Side-chain swaps in a nanobody against a DUF1499 protein

The starting design is a 113-residue nanobody set against the strands and nearby loops of a DUF1499 domain-containing protein from Thermoactinomycetaceae. Every structure and binding outcome here is computed, and none is measured.

Target sequence: MSGMKRFFSGITETGEHAAETDLKTHYYRARAAEAGERLLQLPKQNPSFKLIHYDQERGEVMFEYKNALGLTHDIVVTIFSITPIRSAVDIHAAIRGRIFDFGWNRKIVRLIYAHLNQTLTTESGA

Starting nanobody: DVQLQASGGGSVQAGGSLRLSCVASQNISTFPLLGWYRQVPGSQRERVALIILESIAYAGSVEGRFTISRDNAKNSIYLQMNNLKPEDSAVYYCRALRGRSYWGQGTQVTVSS

Predicted structure:
Amino acid sequence: MSGMKRFFSGITETGEHAAETDLKTHYYRARAAEAGERLLQLPKQNPSFKLIHYDQERGEVMFEYKNALGLTHDIVVTIFSITPIRSAVDIHAAIRGRIFDFGWNRKIVRLIYAHLNQTLTTESGA
Amino acid sequence: DVQLQASGGGSVQAGGSLRLSCVASQNISTFPLLGWYRQVPGSQRERVALIILESIAYAGSVEGRFTISRDNAKNSIYLQMNNLKPEDSAVYYCRALRGRSYWGQGTQVTVSS
């Protein structure tokens, strides 16, 4: 018998107080619109991502991600203007269908932040 | 600006049921994240149930007992809580995210053994 359910296994969320460093909110020296535009390029770099919607005024970028088993993840990236030249980025990733997430959500978060880290200047947290 | 009004809390014996409601002041059909959180005094607010785009997830401690749903026509988010336990006692907050997070004022749930 398997104890598969323990915690919030289908969703991974970043935040200021996340226990793991790679799940903490990331900060960038960039306008929110610039960060959003960099995220729009992610599907060209990684075709597993599909852009669903970008709301520039609200700082929201929404993706679907197809994992190696063909399962779909829903992703919301939120971009907060801290100052006119400084932004914070948080990510919510969820596996569709109430399926156990075998670490794919965290990998997706790392892929998104890696893309931003390569295309923008990172900064310390607020 | 979005206002959320939470209701439906109360006192109930263990094993009982409650249905929480959260009414938004605007159309919720386009919100990418809707959810319920809870907080006990002295602890951080914790996730209970979330709708993220087409995905739904629950905390492991409530899986199979709680059901999150939405009614876009009524701009409402619901949490059906069955088989309640004393450890479910908390203030429950609804959340809606669009650009920024909006939070309800909270509704108290108290489960006595």

The binder's CDR1 rests on the target's Glu60, Met62, Val76 and His92. CDR2 stretches from target Phe8 and Ile11 to Asp74 and Arg96, while CDR3 meets target Arg58, Glu60 and Thr78. Each trial makes one swap in the parent, the best design so far. Numbering runs sequentially along each chain, with no antibody scheme.

1. Q: Should phenylalanine in place of Thr30 be considered a predicted gain-of-binding variant? A: No, modelled binding is neutral. Neither side chain makes steady contact with the target from this CDR1 position, so the ring apparently has nothing to rest on. The parent stays.

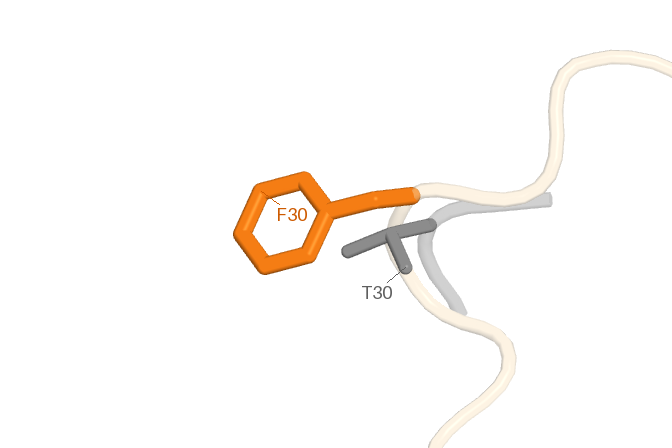
Phenylalanine in place of Thr30, with the old side chain gray and the new one orange; target residues are blue in close-ups, but none is near enough here. Throughout, dashed lines are the polar contacts of just the one model drawn; the description keeps to bonds found in a majority of the models.

2. Q: Does arginine in place of Pro32 hurt predicted binding? A: Yes, badly, and the swap is dropped. Arginine keeps this CDR1 proline's contacts with target Glu60, Met62 and Val76 and adds salt bridges to Asp55 and Glu60. However, binder Arg47 loses its salt bridge to target Glu13, and binder Ile52 leaves target Ile11. A compact, rigid residue may seat the binder better than a long, charged one.

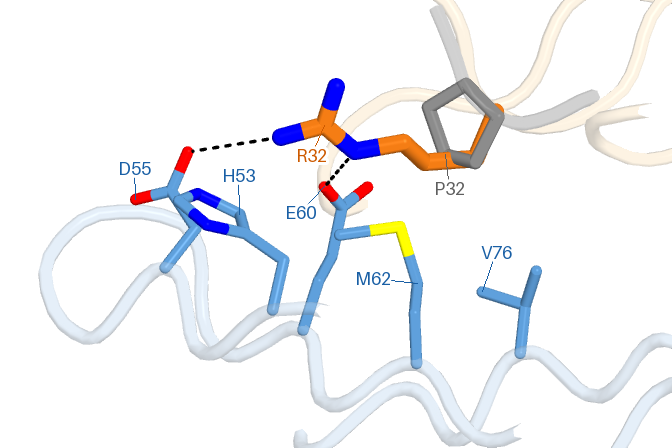
Arginine in place of Pro32, with target Asp55, Glu60, Met62 and Val76.

3. Q: Is methionine in place of Ile56 expected to help or hurt? A: It hurts predicted binding greatly, so the parent stays. This CDR2 isoleucine only grazes target Arg98, and methionine makes no steady contact. The contacts do not explain so large a loss; isoleucine may support the binder's own fold.

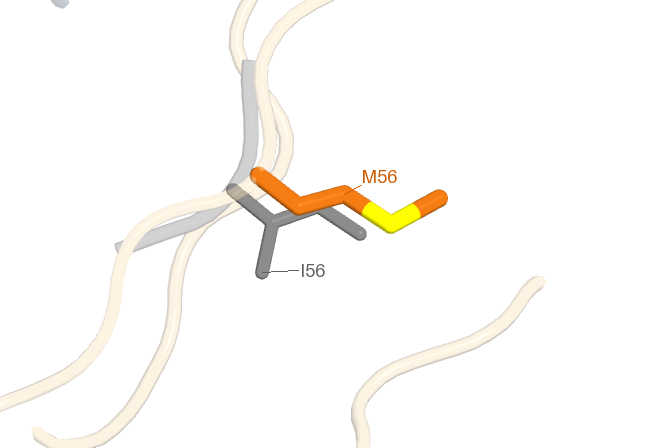
Methionine in place of Ile56, with no target residue close enough to draw.

4. Q: Which direction does predicted affinity move with lysine in place of Glu54? A: Upward, and this becomes the parent. Both side chains lie against target Arg96 from CDR2, and lysine even brings like charges together. Target Glu64 and Asp74 are also nearby, so shedding a negative charge may be what helps.

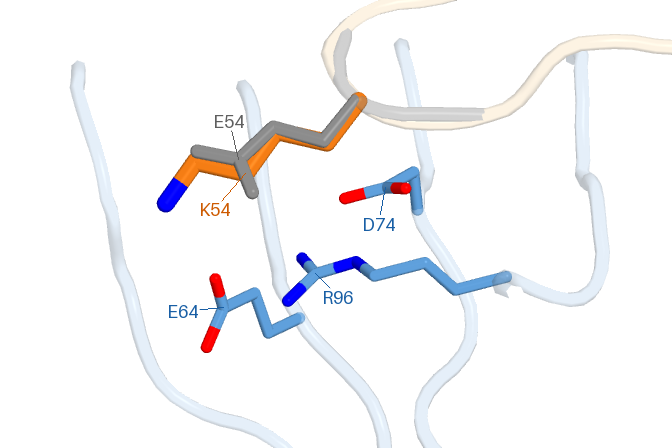
Lysine in place of Glu54, with target Glu64, Asp74 and Arg96.

5. Q: Should proline in place of Leu97 count as a predicted gain in binding? A: No, it is neutral and is not kept. In CDR3, leucine only brushes target Glu60, Thr78 and His92, and proline is just as loose against Arg58 and Glu60. Binder Gly99 loses its backbone hydrogen bond to target Glu60, perhaps offset by binder Phe31 reaching target Arg58.

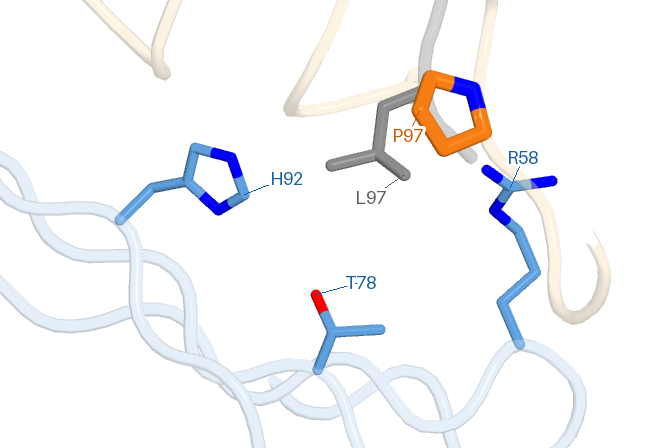
Proline in place of Leu97, with target Arg58, Thr78 and His92.

6. Q: Does glutamine in place of Lys54 hurt the binder in the model? A: No, predicted binding is essentially unchanged, and lysine stays. Glutamine still leans on target Arg96 and gains a backbone hydrogen bond to Asp74. Since a neutral residue does as well, the earlier gain probably comes from removing glutamate.

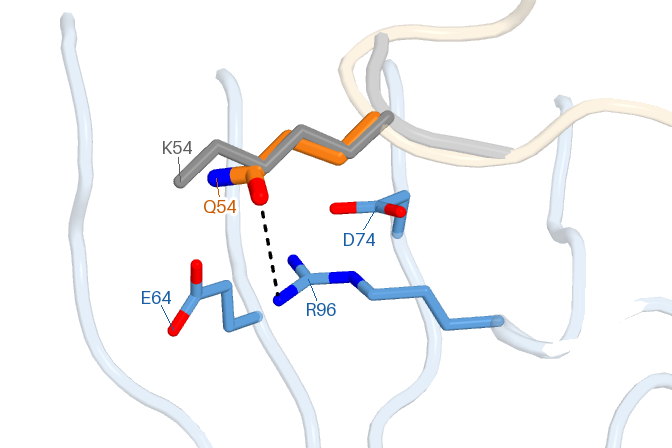
Glutamine in place of Lys54, with target Glu64, Asp74 and Arg96.

7. Q: Does alanine in place of Tyr58 help or hurt predicted binding? A: Neither, so tyrosine stays. The CDR2 ring lies against target Arg98, whereas alanine just skims Ser9 and Ile11. Binder Glu63 also loses its salt bridge to target Arg98, while binder Arg95 gains a hydrogen bond to target His92. The ring contact looks dispensable.

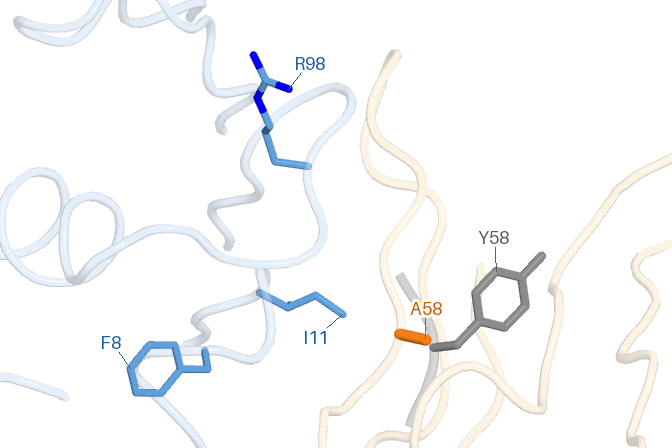
Alanine in place of Tyr58, with target Phe8, Ile11 and Arg98.

8. Q: Which way does modelled affinity move with leucine in place of Tyr58? A: Downward, and the parent stands. Leucine gives up target Arg98 and scarcely reaches Phe8, and binder Glu63 again loses its salt bridge. Alanine tolerates the same losses, so they do not explain the decline; leucine's branched shape may fit poorly.

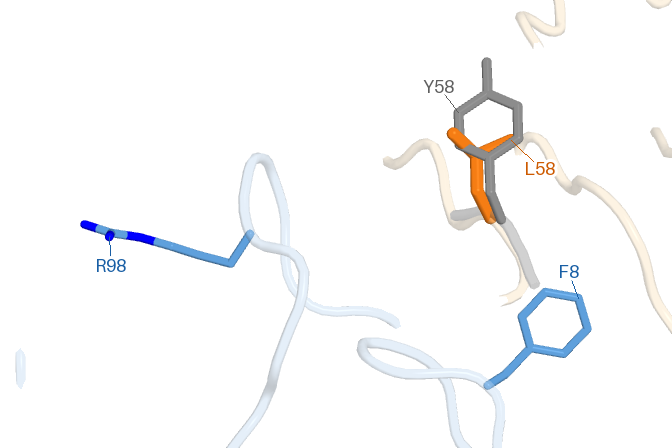
Leucine in place of Tyr58, with target Phe8 and Arg98.

9. Q: Is arginine in place of Lys54 a gain-of-binding variant in the prediction? A: No, it is neutral, and lysine remains. Arginine rests on target Arg96 with the same closeness of like charges. Lysine, glutamine and arginine fare alike, which again suggests that avoiding an acid is what counts.

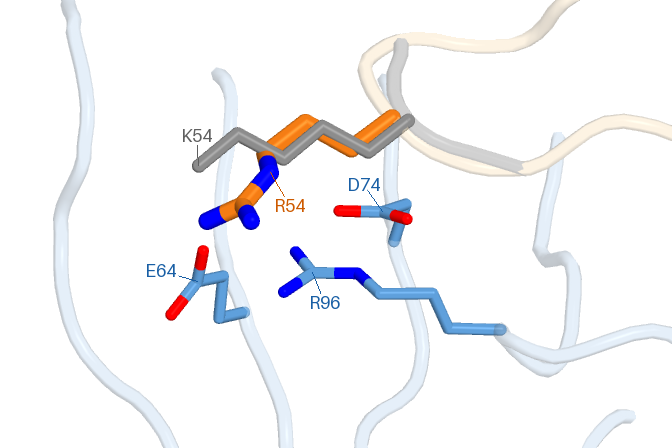
Arginine in place of Lys54, with target Glu64, Asp74 and Arg96.

10. Q: Does glycine in place of Leu53 hurt predicted binding? A: Yes, and it is discarded. From CDR2, leucine covers target Met62, Asp74 and Val76, while glycine makes only faint contact with Met62 and Asp74. Removing the side chain probably uncovers a hydrophobic patch and may loosen the loop.

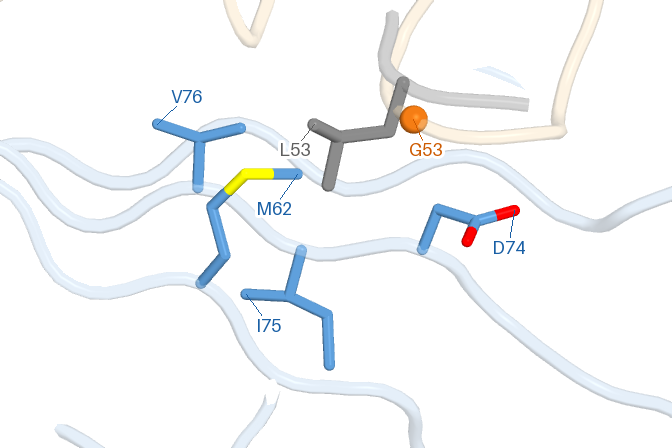
Glycine in place of Leu53, with target Met62, Asp74 and Val76.

11. Q: Is glutamine in place of Leu50 predicted to help or hurt? A: Neither, so leucine stays. This CDR2 leucine sits on target Phe8 and Ile11. Glutamine keeps Ile11 and trades Phe8 for a hydrogen bond to target Glu13, apparently an even exchange where nonpolar and charged surface meet.

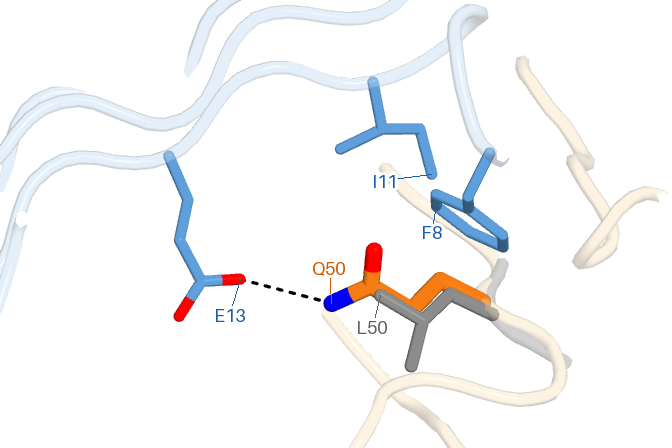
Glutamine in place of Leu50, with target Phe8, Ile11 and Glu13.

12. Q: Where does predicted affinity go with histidine in place of Ile52? A: Steeply downward, and the parent is kept. In CDR2, isoleucine nestles against target Ile11, His92 and Ala94. Histidine exchanges Ile11 for Asp74 and hydrogen-bonds to the backbone of target His92, but binder Leu33, Leu53 and Lys54 all lose packing. The polar ring seems to unsettle its neighbours.

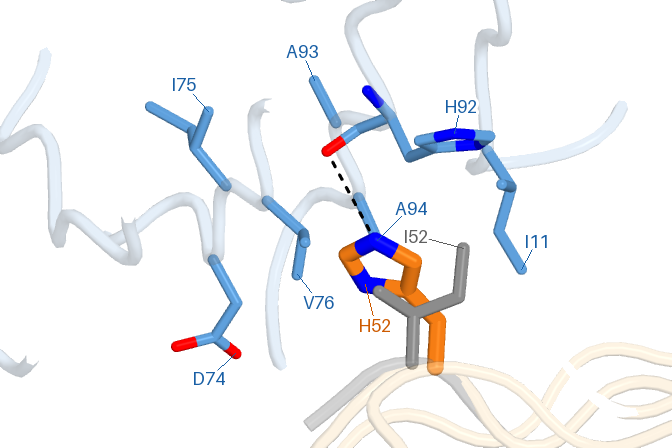
Histidine in place of Ile52, with target Ile11, Asp74, His92 and Ala94.

13. Q: Should leucine in place of Gly99 be considered a predicted gain? A: No, it loses a great deal of modelled binding and is dropped. Leucine reaches target Arg58 but forfeits the glycine's backbone hydrogen bond to Glu60. That bond also disappears in trial 5 without harm, so CDR3 may need glycine's small size or backbone freedom here.

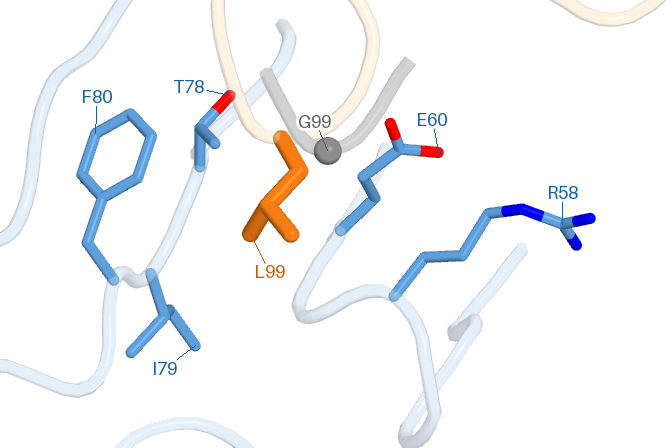
Leucine in place of Gly99, with target Arg58, Glu60 and Thr78.

14. Q: Does aspartate in place of Ser55 hurt modelled binding? A: Yes, severely, so serine stays. This CDR2 serine hydrogen-bonds to target Asp74 through both backbone and side chain, and touches Ala94. Aspartate loses these contacts and leans on target Arg96, with its negative charge close to Asp74. Lost bonds and repulsion probably both contribute.

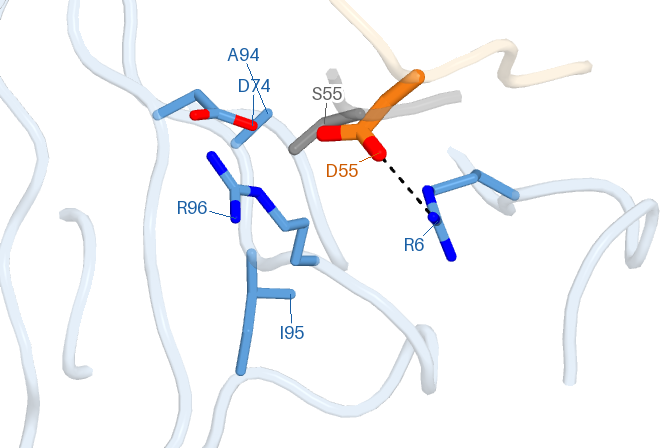
Aspartate in place of Ser55, with target Asp74, Ala94 and Arg96.

15. Q: Does phenylalanine in place of the binder's Arg98 help or hurt in the model? A: It helps predicted binding and joins Lys54 in the new parent. The CDR3 arginine presses against target Arg58, positive against positive. Phenylalanine keeps the packing without the repulsion, and aromatic rings generally pair well with arginine. The gain comes although binder Glu63 loses its salt bridge to the target's own Arg98.

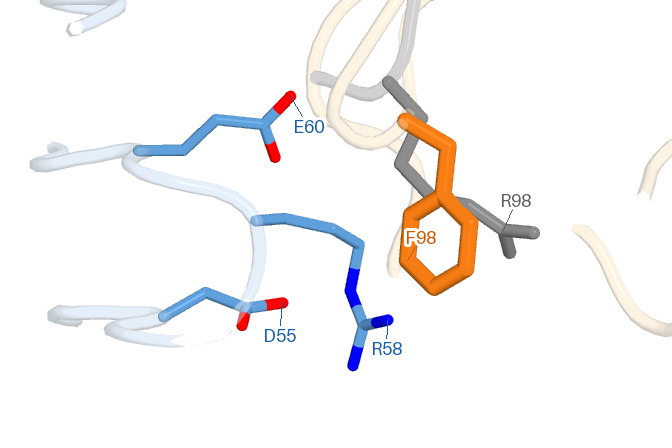
Phenylalanine in place of binder Arg98, with target Asp55, Arg58 and Glu60.

16. Q: Which direction does computed affinity take with arginine in place of Ser55? A: Sharply downward, and the parent stays. Serine hydrogen-bonds to target Asp74 and the backbone of Ala94 and Arg96. The variant yields no reliable pose, so its contacts are unknown. Arginine could complement Asp74 in charge but is probably too large.

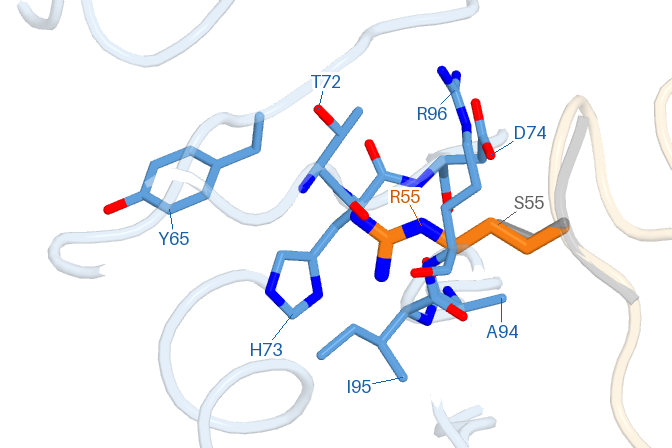
Arginine in place of Ser55, laid onto the parent's pose, with target Asp74, Ala94 and Arg96.

17. Q: Should histidine in place of Leu97 be considered a predicted gain-of-binding variant? A: Yes, it gains modelled binding and is carried forward. Leucine only grazes target Glu60, Val76 and Thr78, whereas histidine settles on Thr78 and hydrogen-bonds to it and to Glu60. Binder Phe98 also reaches target Asp55, and binder Glu63 regains its salt bridge. Histidine seems to supply polar partners that leucine and proline cannot.

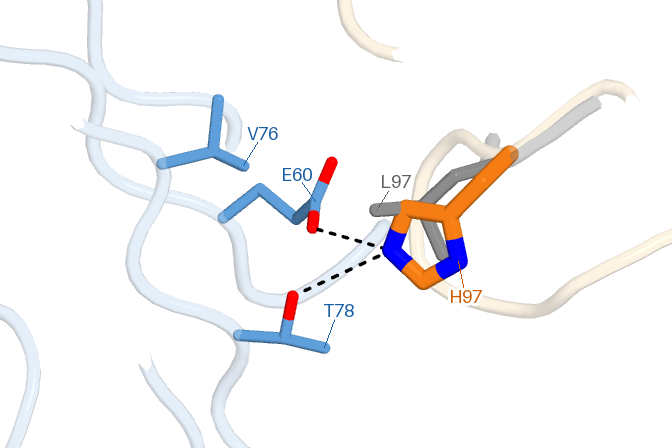
Histidine in place of Leu97, with target Glu60, Val76 and Thr78.

18. Q: Does valine in place of Ser55 hurt predicted binding? A: Yes, and serine is retained. Valine fits against target Asp74, Ala94 and Arg96 but makes none of serine's hydrogen bonds. Together with aspartate and arginine, it suggests that this site needs a small, uncharged hydrogen-bond donor.

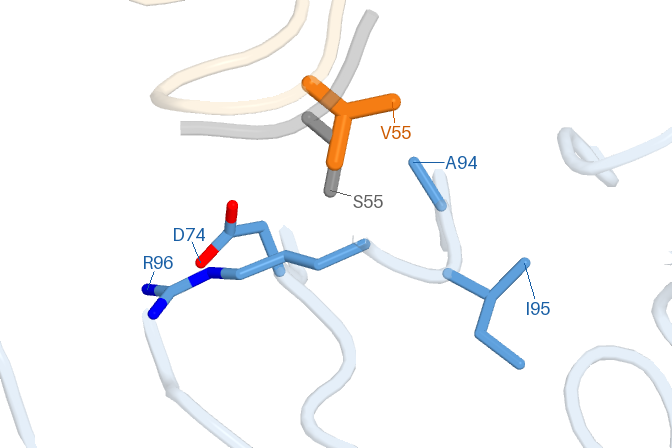
Valine in place of Ser55, with target Asp74, Ala94 and Arg96.

19. Q: Is valine in place of Ala57 expected to help or hurt? A: Neither; predicted binding holds level, and alanine stays. This CDR2 alanine touches target Phe8 and Ile11, and valine shifts to Gly10 and Ile11. Binder Tyr58 and Glu63 lose hold of target Arg98, so the added bulk seems only to redistribute contacts.

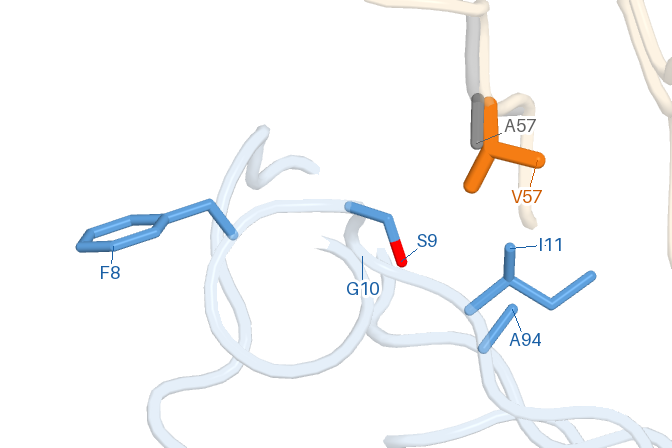
Valine in place of Ala57, with target Phe8, Gly10 and Ile11.

The best design carries Lys54, His97 and Phe98. It is predicted to bind far better than the start, with a confidently modelled interface.

Final nanobody: DVQLQASGGGSVQAGGSLRLSCVASQNISTFPLLGWYRQVPGSQRERVALIILKSIAYAGSVEGRFTISRDNAKNSIYLQMNNLKPEDSAVYYCRAHFGRSYWGQGTQVTVSS

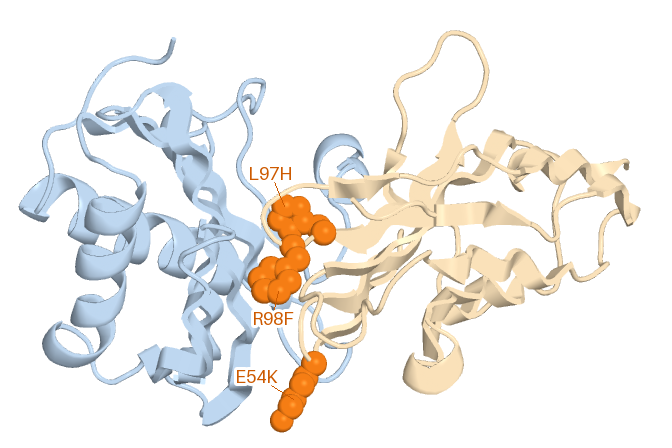
The final complex, target pale blue and binder pale orange, with side chains changed from the start as orange spheres.

What does this target want from a binder? The predictions favor a close-fitting CDR2, with Ser55 hydrogen-bonded to target Asp74, Ile52 against target Ile11, His92 and Ala94, and Leu53 over target Met62 and Val76. Compact Pro32 in CDR1 shares that last patch. In CDR3 they favor a hydrogen-bonding histidine at 97 for target Glu60 and Thr78, an uncharged aromatic ring at 98 for target Arg58, and glycine at 99.

Binder position 54 accepts lysine, glutamine or arginine, and positions 30, 50 and 57 tolerate the swaps tried. The predictions argue against glutamate at 54, charge or extra bulk at 55, arginine at 32 or 98, histidine at 52, glycine at 53, methionine at 56, and leucine at 58 or 99. A new salt bridge or hydrogen bond is not expected to pay when it unseats the packing around it.